Client: What does the starting design look like on its target, a nuclease-related domain-containing protein from Streptomyces?

Target sequence: MTAGASAAAKASIVGRGRLWQRALRAVGVTTPGMAKAQSNAARWQAGAEGERRTARLLTALVREGWHVLYDLAVGRQANVDALLVGPDGQVFTLDTKLWAARDEEGQPRVVHLEGGRLKHGDADRDRQVDTALWETGEVSKALGAPVTPLIVVHNAPVEGGGFHVRGVSVFPADRLLELLRHNASGRQDPREALRLAERAEVRLPPK

Starting binder: NRFTEEEEFEARRLLLRLGAIIYAAAVDEENGPEVIRETIEELRREKEETKSPAIRKFIQNMINFLERLL

Here is the predicted structure of the unmutated complex.
């Protein structure tokens, strides 16, 4: 075992399903409705660095009444890094990219739009847009609700502080909270938000 | 004890929040304890603002569970 807090975190990673069931027992889950809320948290694995950074940032939104579901299965072979439901009931998919900040010559390797395609420096990344659109379409079908696709970029600078490509919002990590708060500033509907989040948990279980 | 519809709504909301927080703490070994401590502080404030004894107990049980992870 490592030091106290670190040991608890490591035990959580190893025994995620058992930890979640212990959490449910500790809080006294007593109804079928409450039991349904349990499934997403049981399927964790050590995240890639970008996913860790994104999850840390999103904790601020969770405290503000946002629902965040991680690592959702979409179709047979894919998953969405995060699904977000705002307190106004708007739904977002969020794909995380951790892309190099500099090219081999040491110059900023800028994420930008060129000829209608997503680029990271000279590299074509438009497949990432295709993936985001496809995943968002599948989520929207599963929920019966509109879903907005987002790509957050860690490290690499993003031209203009963000842009859209074929309806997918691409933006740097340091603007994540600002953009989400702005995009979900409509009339509050916390019951609808919960309903959508629970529907997602049932229909899009984690892999 | 049985929950009213309003209490059930609050309990389910708190459960989804707990799941998201545990995920965030579990994937980030370095900052996981801080995520947990921050959440405990927020839950304590929320508990003080909550009138339902059943929901106050539910929140206290969440706090107790999170404290054991530290």
């Amino acid at each position: 075992m490592t030091a106290g807090a670190s040991a608890a975190a490591k035990a959580s990673i190893v025994g995620r399903g058992r930890l979640w069931q212990r959490a449910l027992r500790a809080v006294g889950v007593t109804t079928p409705g409450m039991a349904k809320a349990q499934s997403n948290a049981a399927r964790w694995q050590a995240g890639a660095e970008g996913e860790r950074r994104t999850a840390r940032l999103l904790t601020a939104l969770v405290r503000e009444g946002w629902h965040v579901l991680y690592d959702l299965a979409v179709g047979r072979q894919a998953n969405v890094d995060a699904l977000l439901v705002g307190p106004d009931g708007q739904v977002f998919t969020l794909d995380t990219k951790l892309w190099a900040a500099r090219d081999e010559e040491g110059q900023p390797r800028v994420v930008h739009l060129e000829g209608g395609r997503l680029k990271h420096g000279d590299a074509d990344r438009d497949r990432q847009v295709d993936t985001a659109l496809w995943e968002t379409g599948e989520v929207s079908k599963a929920l019966g609700a509109p879903v907005t696709p987002l790509i957050v970029v860690h490290n690499a600078p993003v031209e203009g502080g963000g842009f859209h490509v074929r309806g997918v919002s691409v933006f740097p990590a340091d603007r994540l909270l600002e953009l989400l708060r702005h995009n979900a500033s409509g009339r509050q509907d916390p019951r609808e938000a919960l309903r959508l989040a629970e529907r997602a948990e049932v229909r899009l279980p984690p892999k | 004890n049985r929950f009213t519809e309003e209490e059930e709504f609050e309990a389910r909301r708190l459960l989804l929040r707990l799941g998201a927080i545990i995920y965030a703490a579990a994937v980030d070994e370095e900052n996981g304890p801080e995520v947990i401590r921050e959440t405990i502080e927020e839950l304590r404030r929320e508990k003080e603002e909550t009138k339902s004894p059943a929901i106050r107990k539910f929140i206290q049980n969440m706090i107790n569970f999170l404290e054991r992870l530290l």

Consultant: All structures and binding effects here are computed, not measured. The binder has three helices. Helix 1 runs past target M34, L194, W20, W44 and V62. Helix 2 offers acidic side chains to target R56 and R63, and helix 3 lies against target L19 through V27. This design is our first reference.

Client: Binder I22 packs on target W20 and W44, and binder E38 forms salt bridges with target R56 and R63. Does I22P/E38R show enhanced predicted affinity?

Consultant: No, greatly diminished, and no reliable pose emerges. Proline probably disrupts helix 1, while arginine brings positive charge toward two target arginines. Either could be responsible.

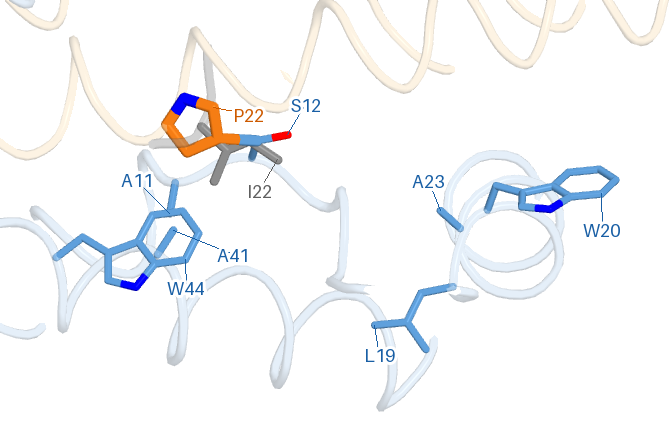
I22P near target W20 and W44, with the old side chain gray, the new one orange and target residues blue. Dashes in these pictures mark polar contacts in a single prediction; only those that persist from model to model count as bonds in the text.

Client: Binder A26 grazes the target, V27 rests on target R52, and E38 has those salt bridges. With A26E/V27N/E38A, would the complex be more or less stable?

Consultant: Less stable, as modelled. E26 gains a salt bridge to target R16 and N27 still meets R52, but A38 loses both bridges, and binder E8 lets go of target T31. Those losses may outweigh the new bridge.

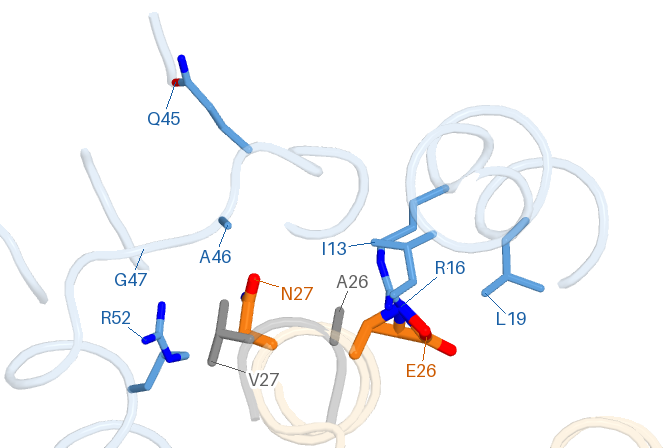
V27N and A26E with target R16, L19 and R52.

Client: Binder L18 sits against target W20, while N31 hardly reaches target R56. Say we engineer in L18H/N31F. Gain, loss, or no real change?

Consultant: A large predicted loss, with no trustworthy pose. Polar histidine may be a poor substitute for leucine against tryptophan, though this variant cannot separate the edits.

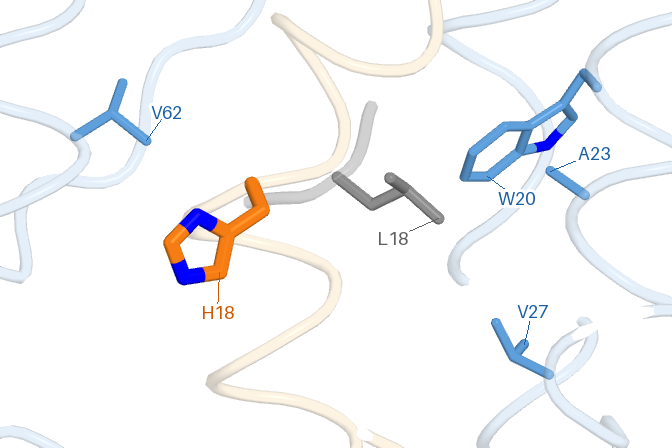
L18H near target W20, with the variant laid onto the earlier design's pose.

Client: Take N31F with V35I, where binder V35 touches target R56 and T59. Does binding rise?

Consultant: Yes, it is predicted to rise, and this becomes the reference. F31 lies against R56, I35 against T59, and binder L15 picks up target W20. Larger nonpolar side chains probably cover this patch better. Since N31F is acceptable here, L18H looks the likelier cause of the previous loss.

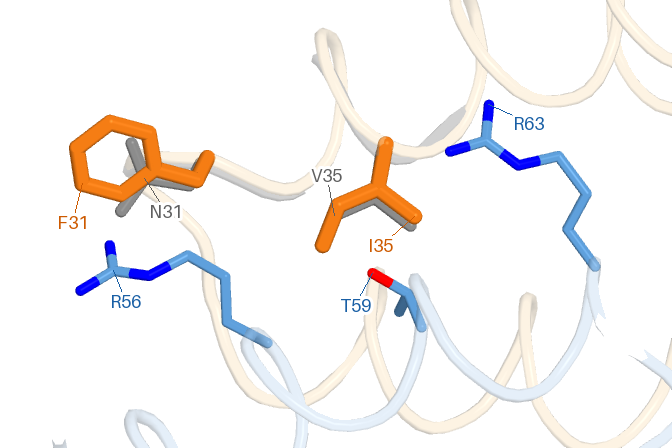
V35I and N31F with target R56 and T59.

Client: Binder I35 now contacts target T59, and E42 forms a salt bridge with target R63. Does I35R/E42D enhance affinity over the reference?

Consultant: No, predicted affinity is sharply diminished, and the pose is uncertain. Arginine at 35 replaces nonpolar packing with positive charge near target R56 and R63, which seems more disruptive than shortening an acid.

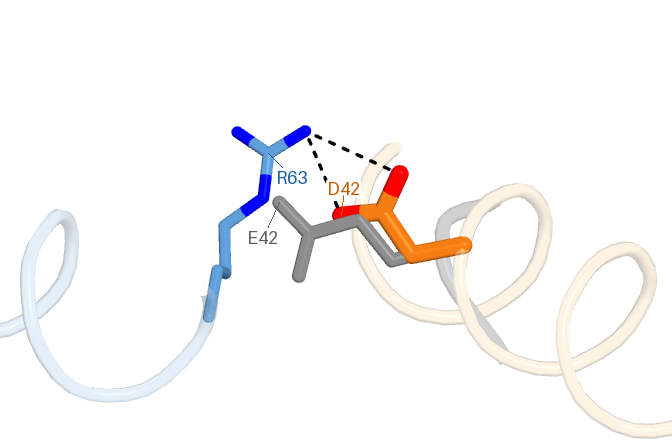
E42D beside target R63.

Client: Binder A25 skims target A8, and loop residue E29 touches target A9. Would A25M/E29V make the complex more or less stable?

Consultant: Much less stable in the prediction. M25 only brushes target L19, and V29 has no lasting contact. Such small contact changes don't explain so large a drop.

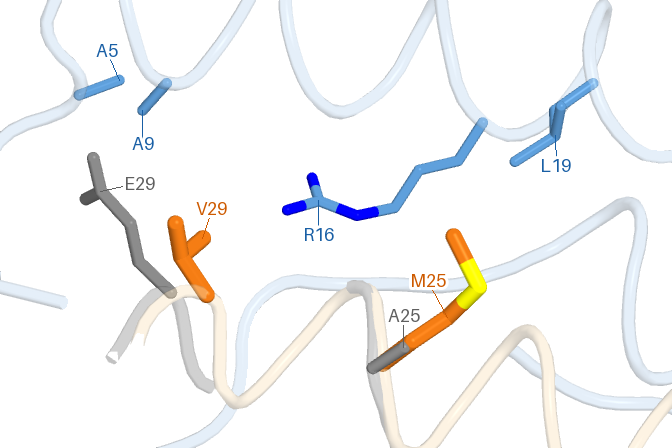
E29V and A25M with target A9 and L19.

Client: Binder R17 leans on target V62, and I22 on target W20. Is R17K/I22L a gain, a loss, or no real change?

Consultant: A predicted gain, so both edits carry forward. K17 keeps V62, while L22 reaches target W44 as well as W20. Leucine favors helices and may fit the two rings better, although its contribution isn't isolated.

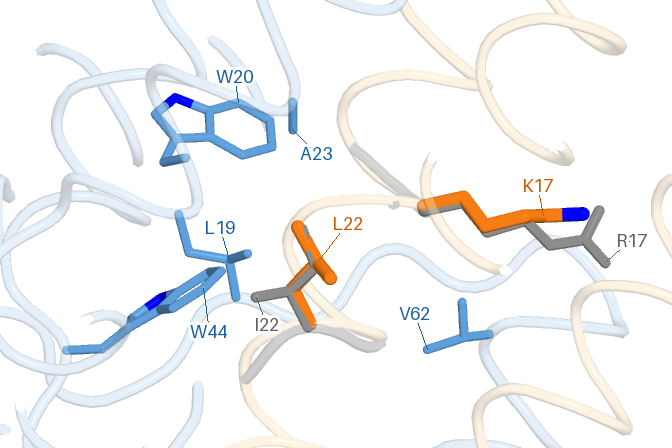
I22L and R17K with target W20, W44 and V62.

Client: Binder E6 pairs with target R191, and L16 nestles against target H67 and L194. Does binding rise after E6K/L16F?

Consultant: No, predicted binding stays flat, and the reference stands. K6 loses the salt bridge, while F16 spreads over target L69, L194, A197, E198 and E201. The effects may cancel, or both may be small.

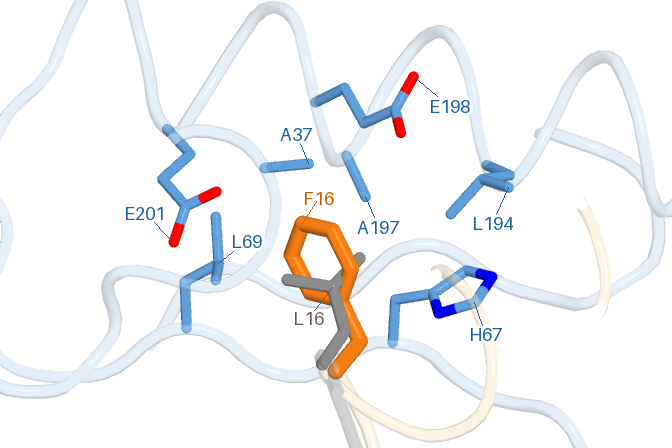
L16F among target H67, L69, L194, A197, E198 and E201.

Client: Binder L15 touches target M34 and A37, A20 touches target V62, and I35 touches target R56 and T59. Is affinity enhanced by L15I/A20L/I35W?

Consultant: No, it is heavily diminished in the prediction, with no dependable pose. Leucine and tryptophan add bulk where the surfaces already meet, so crowding is plausible, but no single edit can be blamed.

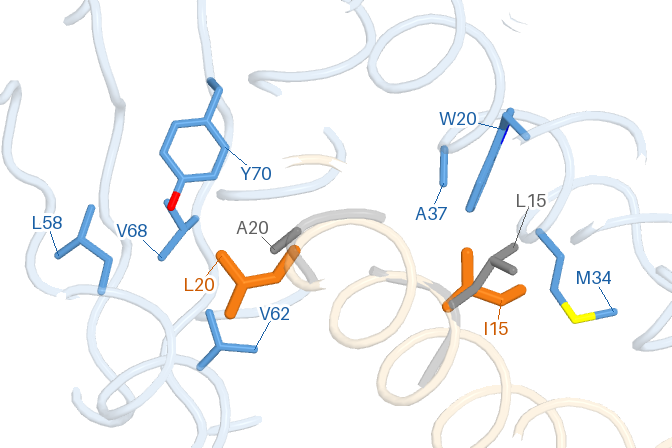
L15I and A20L near target M34, A37 and V62, with the variant laid onto the earlier design's pose.

Client: Binder G19 scarcely meets target W20 and W44, A26 has no steady partner, and E42 touches target R63. What does G19K/A26E/E42D do to the complex's stability?

Consultant: It is predicted to be more stable, and this is the new reference. K19 lies along both tryptophans and forms a salt bridge with target E201. Lysine suits such a site, having a long nonpolar stem and a charged tip. E26 contacts target R16 and L19, D42 keeps R63, and binder Y23 gains a hydrogen bond to target D71. Keeping E26 and D42 here also points to their companion edits in the earlier losses.

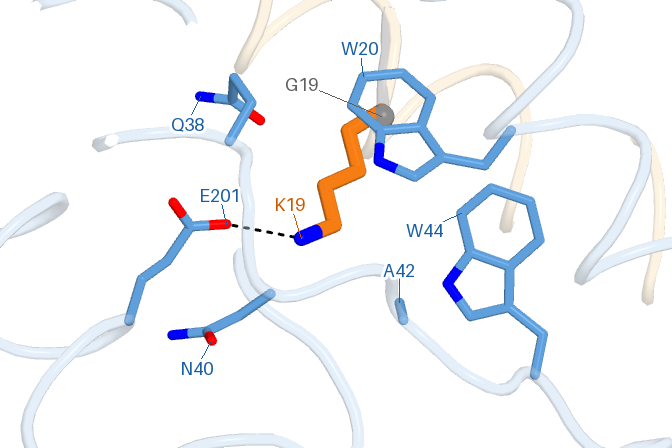
G19K with target W20, W44 and E201.

Client: Binder V27 rests on target R52, and binder N61 on target V27. Say we introduce V27N/N61R. Gain, loss, or neither?

Consultant: No real predicted change, so neither is kept. N27 retains R52, while R61 finds no steady partner. Both positions seem tolerant, which strengthens the suspicion that E38A caused the earlier loss alongside V27N.

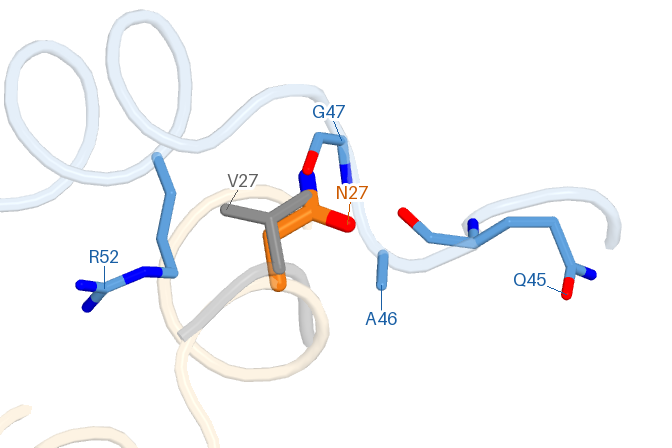
V27N near target R52, with the old binder laid onto the new pose.

Client: Binder K17 contacts target V62, K19 contacts target W20, W44 and E201, and E26 contacts target R16 and L19. Does binding rise after K17R/K19G/E26A?

Consultant: No, it is predicted to fall, so the reference stays. R17 keeps V62, but G19 and A26 hardly reach the target, and the hydrogen bond from binder Y23 disappears. D42 is still present, suggesting that the previous gain came from position 19, position 26 or both.

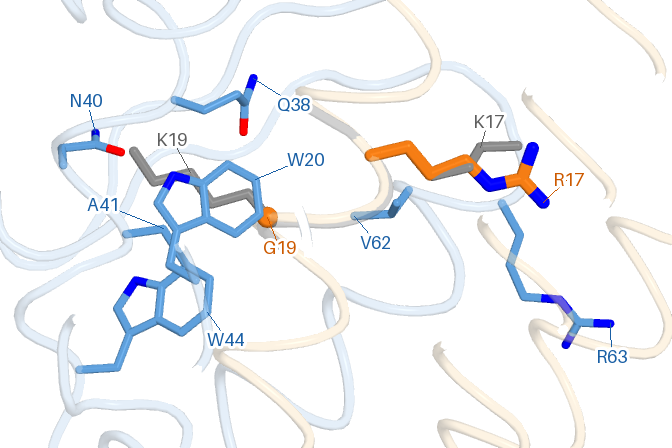
K19G and K17R with target W20, W44 and V62.

Client: Binder E8 hydrogen bonds to target T31 and the backbone of target M34, and D28 forms a salt bridge with target R56. Does E8Q/D28E enhance affinity?

Consultant: No, predicted affinity is diminished. Q8 makes no lasting contact, and E28 touches R56 without the salt bridge. Charge may matter at 8 and side-chain length at 28, though either edit could account for the drop.

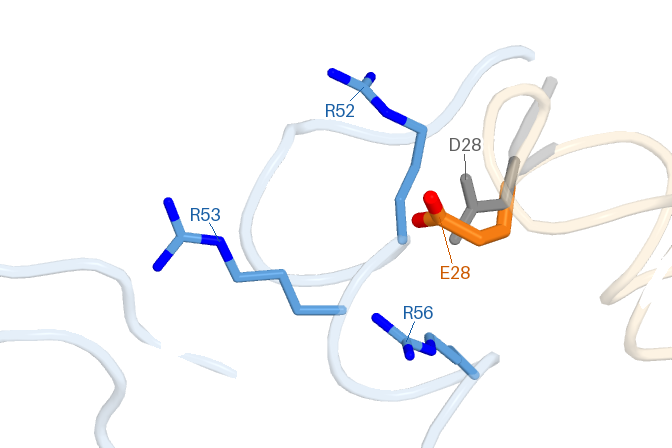
D28E near target R52, R53 and R56.

Client: Binder K17 sits on target V62, and E38 bridges to target R63. With K17R/E38Q, would the complex be more or less stable?

Consultant: About equally stable, as computed, and the reference is unchanged. R17 keeps V62, Q38 lies against R63, and binder D42 takes up the salt bridge, perhaps compensating. Position 17 seems to accept either base, which makes I22L the likelier source of the gain from R17K/I22L.

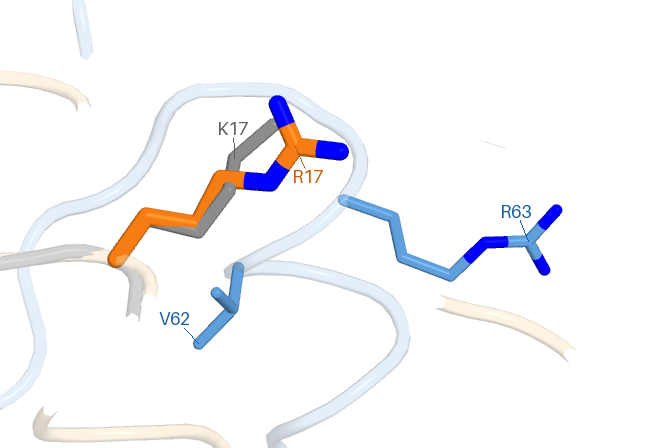
K17R beside target V62 and R63.

Client: Binder A24 touches target A55, and I35 covers target R56 and T59. Is A24V/I35T a gain, a loss, or no real change?

Consultant: A predicted loss. V24 adds target T59, but T35 only grazes it, and binder Y23 loses its hydrogen bond to target D71. Smaller, polar threonine probably covers the patch poorly, and valine may also nudge helix 1.

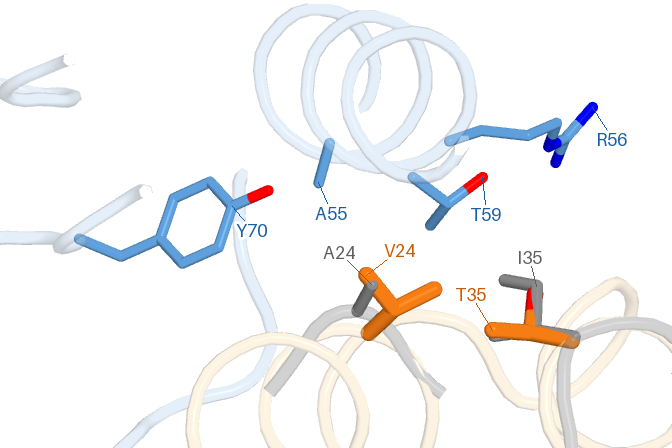
A24V and I35T with target A55, R56 and T59.

Client: Which design comes out best overall?

Consultant: The reference carrying R17K/G19K/I22L/A26E/N31F/V35I/E42D. It is predicted to bind far better than the start, with a confidently modelled interface.

Final binder: NRFTEEEEFEARRLLLKLKAILYAAEVDEEFGPEIIRETIEDLRREKEETKSPAIRKFIQNMINFLERLL

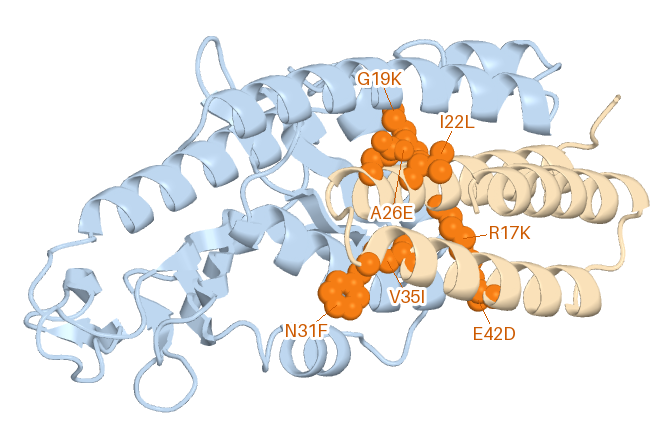
The final complex, with the target pale blue, the binder pale orange and side chains that differ from the start as orange spheres.

Client: So what does this target want from a binder?

Consultant: The predictions favor a largely nonpolar face on helix 1 with well-placed charges, though every inference rests on combined edits. Binder L18 packs against target W20, while L22 and K19 cover both W20 and W44, with the lysine reaching target E201. Binder Y23 adds packing and a hydrogen bond to target D71. Small alanines at 20 and 24 appear to suit the close approach to target V62 and A55.

Around target R56 and T59, the predictions favor nonpolar F31 and I35. They also favor acids on the binder: E8 by target T31, E26 by target R16, D28 by target R56, and at least one at 38 or 42 for target R63. Binder positions 17, 27 and 61 look more forgiving.

The changes to avoid, judging from the predicted losses, are proline within helix 1, histidine at 18, positive charge at 35 or 38, stripping 19 and 26 back to tiny residues, and a much bulkier or more polar side chain at 35.